The target is a lipid-binding hydrolase from Bacteroidales.

Target sequence: MKKYMILLLASLAFTFVACDNDTEPGGTAVEKMAGDWWVTVNAFIDGKEVEDPFGAGHLQMSTYNTASNSETEMWLDDLGNFWEYKLKVNVNYAARTFSTTGFVDNVTYESKVKITDGKVLEKAATTPSGMPADSIVYMVQFDDDEDGLTYKVSGFRRTGFPADDF

Starting minibinder: DKEEKYEKLEEIIDSSSGRIKKFMRRMFEKYGEDMDEEELDKFIKVIDHAKNKGIKEFIELAAEFIEFKKQ

Predicted complex (target, then binder):
């Protein structure tokens, strides 16, 4: 009993310390589709999916609300971990899908990026530690790619356990 | 020696343009310091050949090298 009371009090104290008055109340309009993700990148070459053709392994990327906090758009941000892309995508929140209308501006450098077939699926992935996690998948293309390759980015939401990090 | 090969890699990357340059720079940043001299020789050959051809050709030429690095 005393051991559980100490644990509970520590939890409450952590909650108060972690309570940042500058944080946004509740959640964002795209809360269920926003997050930090571990992904891998495949490429389609001559209609065939080539696994991790760059040898990049797992990469972090993020999705998050825009400043307007609209449920019809979100940021898609590779955090500079591979191609350095950050762009707004159209969101269908009820369907948990996202995409762009054609090629749209990349905010990290002068290029345009196209996202198709974006989807977040609740608890559809299993992490290395065996935990269920939301999955993410999308196709990405770049306007400055003379070959017009399509890349498949897919993975799972970060759990915070070290065993599920790369 | 490895320093000479790093200088060669930088020269090839710096002489490239467009998306292939960004890709080669990223690959060098991720793998460059962990490559031994044999791996550097292979990477130099691949990027020197692919620098004017595009990412698709780089992927096709580098598949054996990337498979080797995964082991």
């Amino acid at each position: 009993m005393k051991k559980y009371m100490i644990l509970l009090l520590a939890s409450l104290a952590f909650t108060f310390v972690a309570c940042d008055n500058d944080t946004e109340p509740g959640g964002t309009a795209v809360e269920k589709m926003a997050g930090d993700w571990w992904v891998t990148v495949n490429a389609f070459i001559d209609g065939k999916e080539v696994e991790d053709p760059f040898g990049a392994g797992h990469l972090q990327m993020s999705t998050y609300n825009t400043a307007s906090n609209s449920e019809t758009e979100m940021w898609l941000d590779d955090l500079g971990n591979f191609w350095e892309y950050k762009l707004k995508v159209n969101v269908n929140y009820a369907a948990r899908t996202f995409s762009t209308t054609g090629f749209v501006d990349n905010v990290t450098y002068e290029s345009k990026v196209k996202i198709t077939d974006g989807k977040v699926l609740e608890k559809a992935a299993t992490t290395p530690s065996g935990m269920p996690a939301d999955s993410i998948v999308y196709m990405v293309q770049f306007d400055d790619d003379e070959d017009g390759l399509t890349y498949k980015v897919s993975g799972f939401r970060r759990t915070g356990f070290p065993a599920d990090d790369f | 020696d490895k320093e000479e090969k790093y200088e060669k890699l930088e020269e090839i990357i710096d002489s490239s343009s467009g998306r292939i340059k960004k890709f080669m720079r990223r690959m060098f940043e991720k793998y460059g310091e962990d490559m031994d001299e044999e791996e550097l020789d292979k990477f130099i050959k691949v990027i020197d050949h692919a620098k004017n051809k595009g990412i698709k050709e780089f992927i096709e030429l580098a598949a054996e090298f990337i498979e080797f690095k995964k082991q």

Every structure and outcome below is a computed prediction, untested by experiment.

## Mutant 1: G54K+K56Y

Problem: The binder's loop residue Gly54 grazes target Asp147. Lys56, on binder helix 4, rests against target Ile45, Asp147 and Leu149, with a salt bridge to Asp46 and a backbone hydrogen bond to Asp147. Is G54K+K56Y tolerated without loss of predicted affinity?

Solution: No, predicted affinity falls, and no reliable pose emerges. Either change could be responsible. The starting design remains the template, the best design so far, on which each mutant is built.

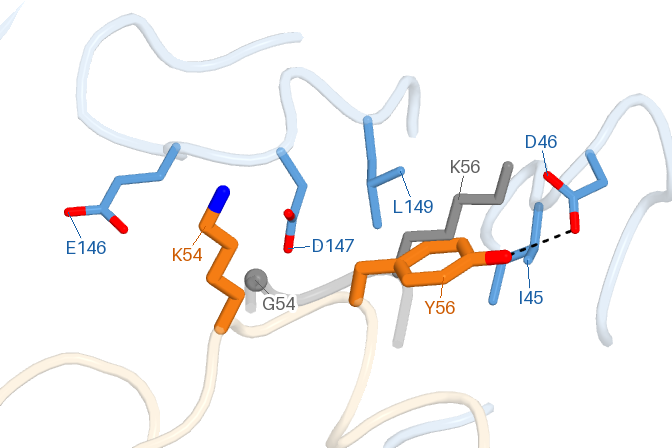
G54K+K56Y beside target Ile45, Asp46, Glu146, Asp147 and Leu149, with old side chains gray, new ones orange and target residues blue. Here and below, any dashes link polar atoms that lie close in one sampled model; a bond that most other predictions lack is treated as absent in the text.

## Mutant 2: K56H

Problem: Here only binder Lys56, the partner of target Asp46, changes. Is K56H predicted to make a worse binder than the template?

Solution: Yes, it is predicted to bind worse, and its placement is uncertain. Histidine, shorter and mostly neutral, probably cannot replace the salt bridge.

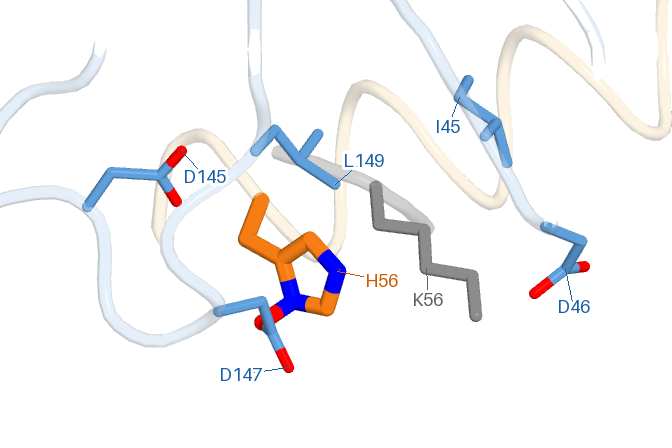
K56H with target Ile45, Asp46, Asp147 and Leu149.

## Mutant 3: K70L

Problem: Lys70, at the end of binder helix 4, only brushes target Glu51. Does K70L leave predicted binding unchanged?

Solution: Yes, essentially, so the template stays. Leucine makes no lasting target contact, suggesting a peripheral position. Elsewhere, binder Arg19 gains packing against target Tyr109.

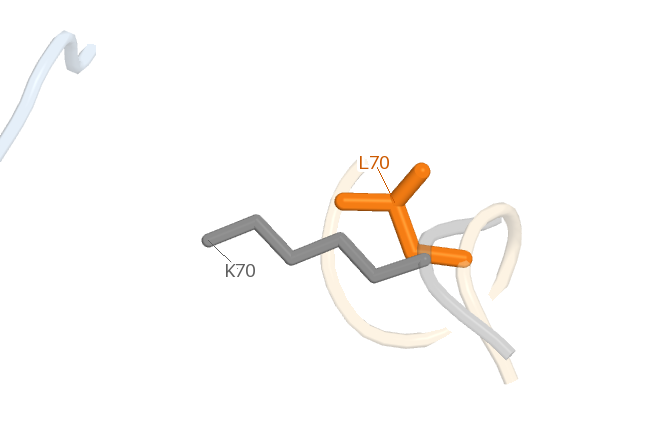
K70L, with the old binder overlaid on the new pose and no target residue close enough to draw.

## Mutant 4: R19K

Problem: Arg19, on binder helix 2, lies against target Trp83 and hydrogen-bonds to Tyr109. Is the R19K mutant expected to bind less well than the template?

Solution: No, it is predicted to bind better and becomes the template. Lys19 packs against target Trp83 and Tyr109, hydrogen-bonds to the Trp83 backbone and forms a salt bridge with Glu84. Its compact charged tip may fit here better than arginine's broad one.

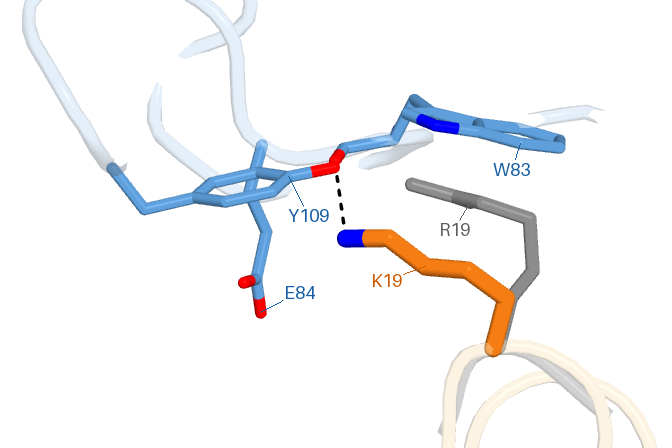
R19K near target Trp83, Glu84 and Tyr109, with the old binder overlaid on the new pose.

## Mutant 5: I55W

Problem: Ile55, on binder helix 4, nestles against target Phe54 and Trp83 and makes a backbone hydrogen bond to Asp147. Is I55W better, worse or a tie in predicted binding?

Solution: Far worse, with no dependable pose. Tryptophan is hydrophobic too, but probably too bulky to fit beside these rings.

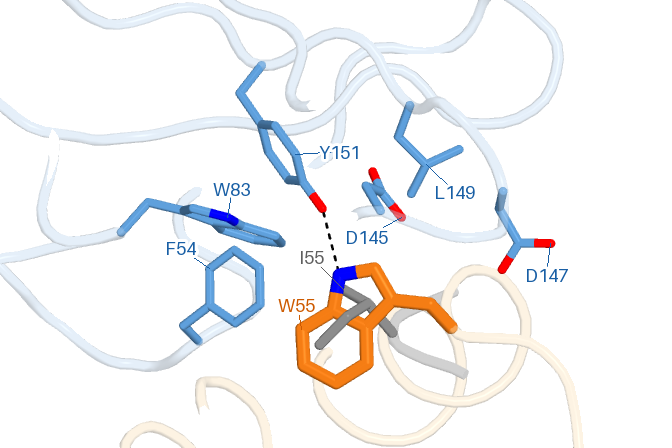
I55W among target Phe54, Trp83, Asp147, Leu149 and Tyr151.

## Mutant 6: F23E

Problem: Phe23, on binder helix 2, meets target Phe54, Phe82 and Trp83. Is modelled binding preserved, improved or reduced after F23E?

Solution: Sharply reduced, and the binder cannot be placed with confidence. Burying a carboxylate among aromatic rings likely strips away its water with little in return.

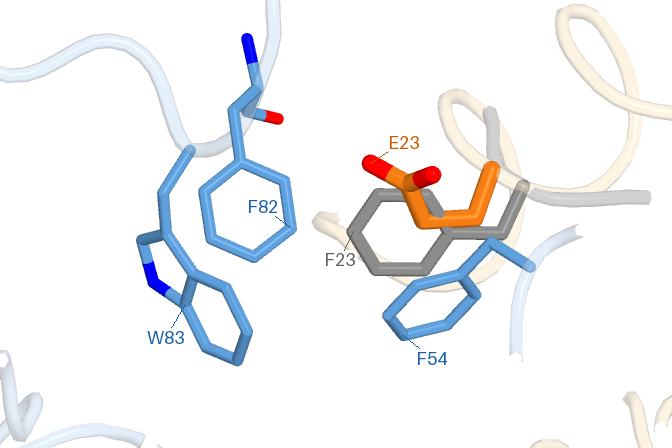
F23E facing target Phe54, Phe82 and Trp83.

## Mutant 7: K22R

Problem: Lys22, on binder helix 2, hydrogen-bonds to the backbone of target Gly80 and Phe82 and forms a salt bridge with Glu84. Is K22R tolerated without loss of predicted affinity?

Solution: No, predicted affinity drops steeply, and no convincing complex forms. The charge is the same, so arginine's larger head may be at fault, though the contacts cannot confirm it.

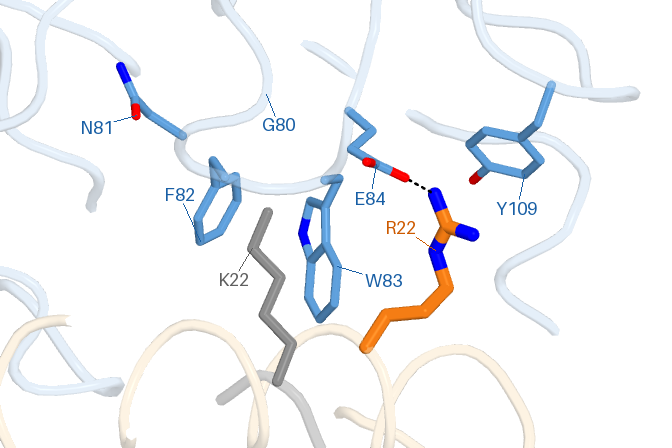
K22R beside target Gly80, Phe82 and Glu84.

## Mutant 8: K19W+K22H

Problem: Binder Lys19 and Lys22 both pair with target Glu84 and hydrogen-bond to the backbone nearby. Is K19W+K22H predicted to make a worse binder than the template?

Solution: Yes, far worse, with no trustworthy pose. Added bulk or lost salt bridges could explain it, but the two changes cannot be separated.

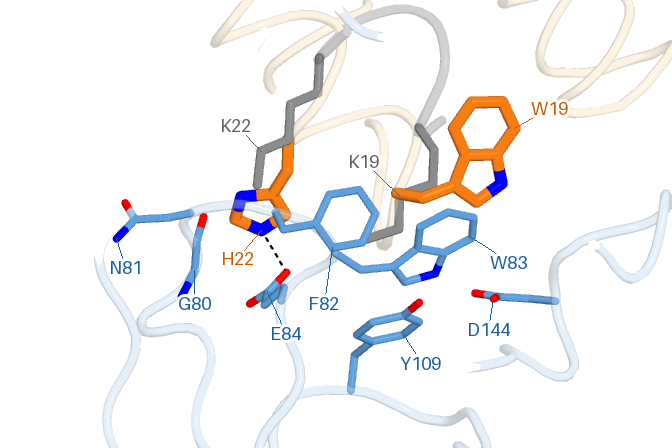
K19W+K22H with target Gly80, Phe82, Trp83, Glu84 and Tyr109.

## Mutant 9: G54H

Problem: Gly54, in the binder loop, hardly reaches target Asp147. Does G54H leave computed binding unchanged?

Solution: Yes, roughly, and the template keeps glycine. His54 packs against and hydrogen-bonds to target Glu146 and Asp147, and binder Lys19 gains a hydrogen bond to target Tyr109. Binder Ile55 loses its backbone bond to Asp147, however, and the new contacts bring no net benefit.

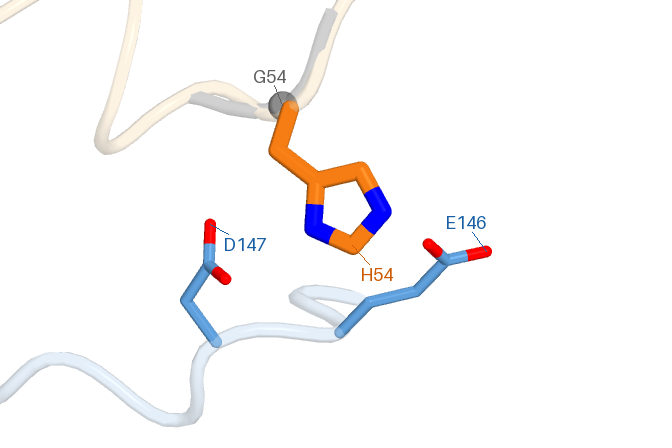
G54H next to target Glu146 and Asp147.

## Mutant 10: F23D

Problem: Binder Phe23 sits in the target's cluster of Phe54, Phe82 and Trp83. Is the F23D mutant expected to bind less well than the template?

Solution: Yes, much less well, and its pose is unresolved. Like glutamate, aspartate probably puts a charge where a nonpolar surface is needed.

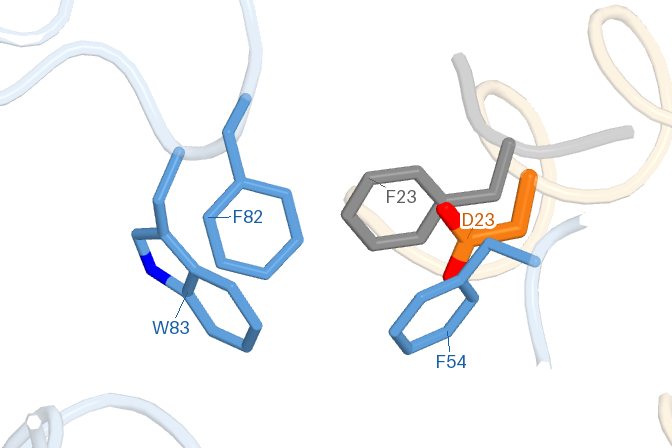
F23D with target Phe54, Phe82 and Trp83.

## Mutant 11: E60Q

Problem: Glu60, on binder helix 4, lies near another negative charge, target Asp46. Is E60Q better, worse or a tie in predicted binding?

Solution: A tie, so it is not kept. Gln60 removes the like-charge pairing and leans on target Ile45, which suggests the repulsion costs little.

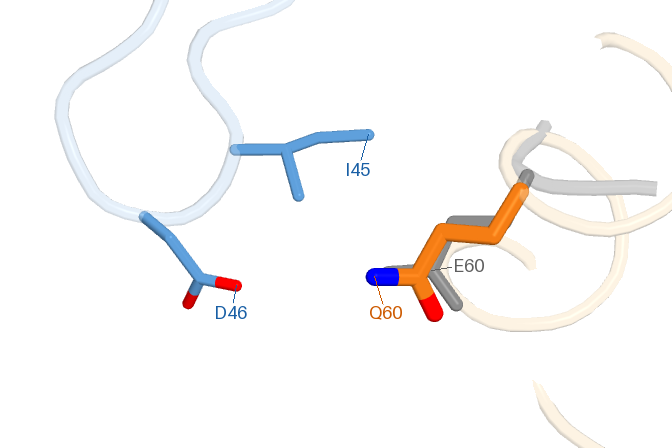
E60Q near target Ile45 and Asp46.

## Mutant 12: F23M

Problem: The ring of binder Phe23 touches target Phe54, Phe82 and Trp83. Is modelled binding preserved, improved or reduced after F23M?

Solution: Preserved, and phenylalanine stays in the template. Met23 still reaches target Phe54 and Trp83, though not Phe82. Set beside the acidic mutants, this suggests that being hydrophobic matters more here than being aromatic.

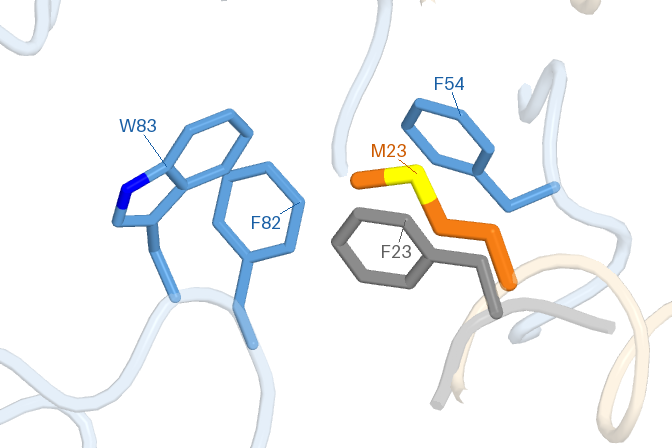
F23M beside target Phe54, Phe82 and Trp83.

## Mutant 13: K8R+G54T

Problem: Lys8, on binder helix 1, has no stable target contact, while binder Gly54 skims target Asp147. Is K8R+G54T tolerated without loss of predicted affinity?

Solution: Yes, predicted affinity even improves, and both changes enter the template. Thr54 packs against target Glu146 and hydrogen-bonds to Asp147. Binder Lys19 gains a hydrogen bond to target Tyr109, while binder Ile55 and Lys56 lose their backbone bonds to Asp147. Since Arg8 stays off the interface, threonine is the likelier contributor, but neither change is tested alone.

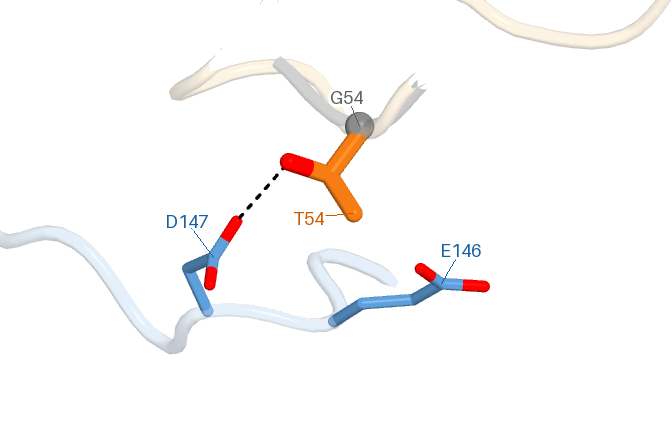
G54T with target Glu146 and Asp147.

## Mutant 14: Y31Q

Problem: Tyr31, on binder helix 2, makes only glancing contact with target Gly55. Is Y31Q predicted to make a worse binder than the template?

Solution: No, it is predicted to bind better, and the change is carried forward. Gln31 has no persistent target contact, although binder Arg26 now touches target Asn81. The contacts do not clearly explain the gain.

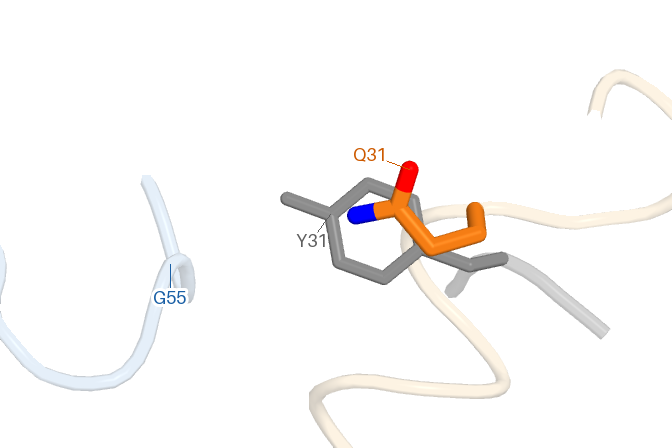
Y31Q near target Gly55.

## Mutant 15: K22D

Problem: Binder Lys22 hydrogen-bonds to the backbone of target Gly80 and Phe82, and both packs and pairs with Glu84. Does K22D leave predicted binding unchanged?

Solution: Yes, more or less, and lysine is retained. Asp22 puts a like charge near target Glu84, binder Lys19 loses its hydrogen bond to target Tyr109, and binder Arg26 leaves target Asn81. The contacts do not explain the tie, but positive charge at position 22 appears dispensable in this template.

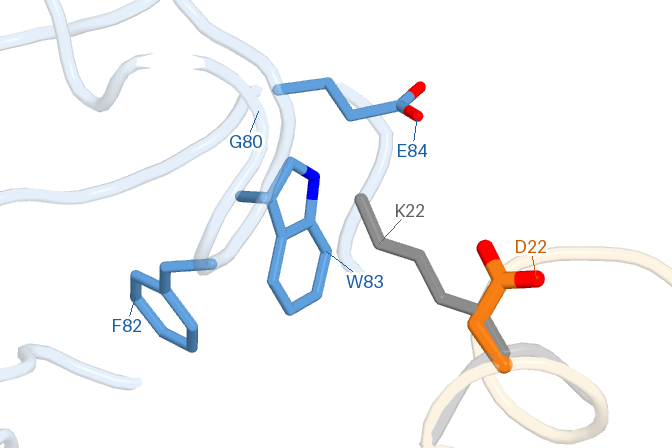
K22D beside target Gly80, Phe82, Trp83 and Glu84.

## Mutant 16: K56T

Problem: Binder Lys56 lies along target Ile45, Asp147 and Leu149 and pairs with Asp46. Is the K56T mutant expected to bind less well than the template?

Solution: Yes, far less well. Thr56 touches and hydrogen-bonds to target Asp147 but gives up Ile45, Leu149 and the salt bridge. As with histidine, lysine's reach and charge seem to be what is missing.

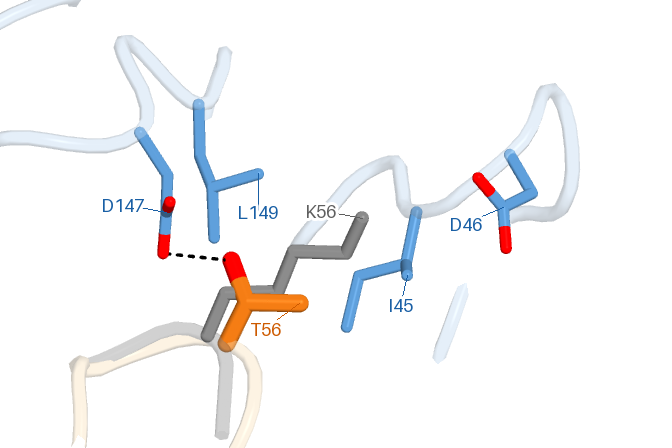
K56T with target Ile45, Asp46, Asp147 and Leu149.

## Mutant 17: I66L

Problem: Ile66, on binder helix 4, makes no consistent target contact. Is I66L better, worse or a tie in predicted binding?

Solution: Far better, and it joins the template. Leu66 settles against target Gly55, whose backbone now hydrogen-bonds to binder Gln31. Binder Arg26 trades its contact with target Asn81 for a salt bridge to Glu84, and binder Lys22 lets go of target Gly80. Leucine's different branching may let both helices seat more snugly.

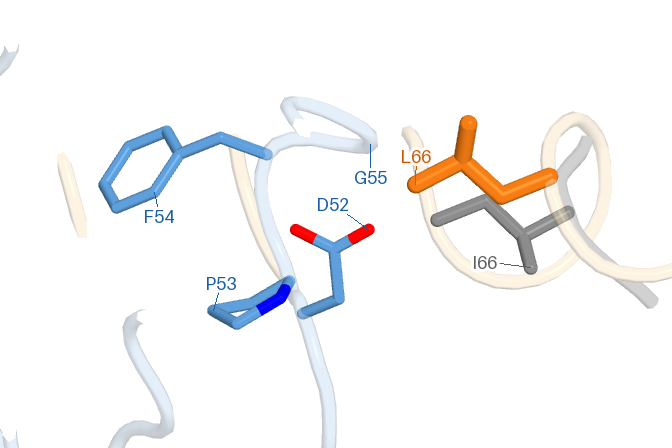
I66L near target Asp52, Pro53, Phe54 and Gly55.

## What the target wants

The best design overall carries K8R+R19K+Y31Q+G54T+I66L. It is predicted to bind far better than the start, with a confidently modelled interface.

Final sequence: DKEEKYERLEEIIDSSSGKIKKFMRRMFEKQGEDMDEEELDKFIKVIDHAKNKTIKEFIELAAEFLEFKKQ

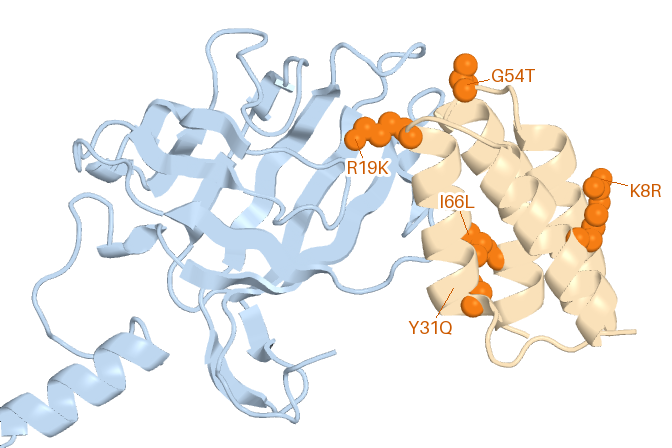
The final complex, with the target pale blue, the binder pale orange and side chains that differ from the start as orange spheres.

The predictions favor a hydrophobic center over target Phe54, Phe82 and Trp83. Binder position 23 suits phenylalanine or methionine and position 55 suits isoleucine, with binder Met27, Phe58 and Ile59 also covering target Phe54. Leucine at binder position 66 extends the packing to target Gly55.

Around that center, they favor binder lysines at 19 and 56, whose long chains pack against the target while their tips pair with its Glu84 and Asp46, respectively. Glutamine is preferred to tyrosine at binder position 31, and threonine at 54 probably suits the target's acidic Glu146 and Asp147. Binder positions 60 and 70 seem indifferent to the changes tried.

On the binder, the predictions argue against acids at 23, tryptophan at 55, shorter neutral residues at 56, arginine at 22 and the K19W+K22H pair. Shape appears to count alongside chemistry, since even conservative swaps can shift predicted binding a long way in either direction.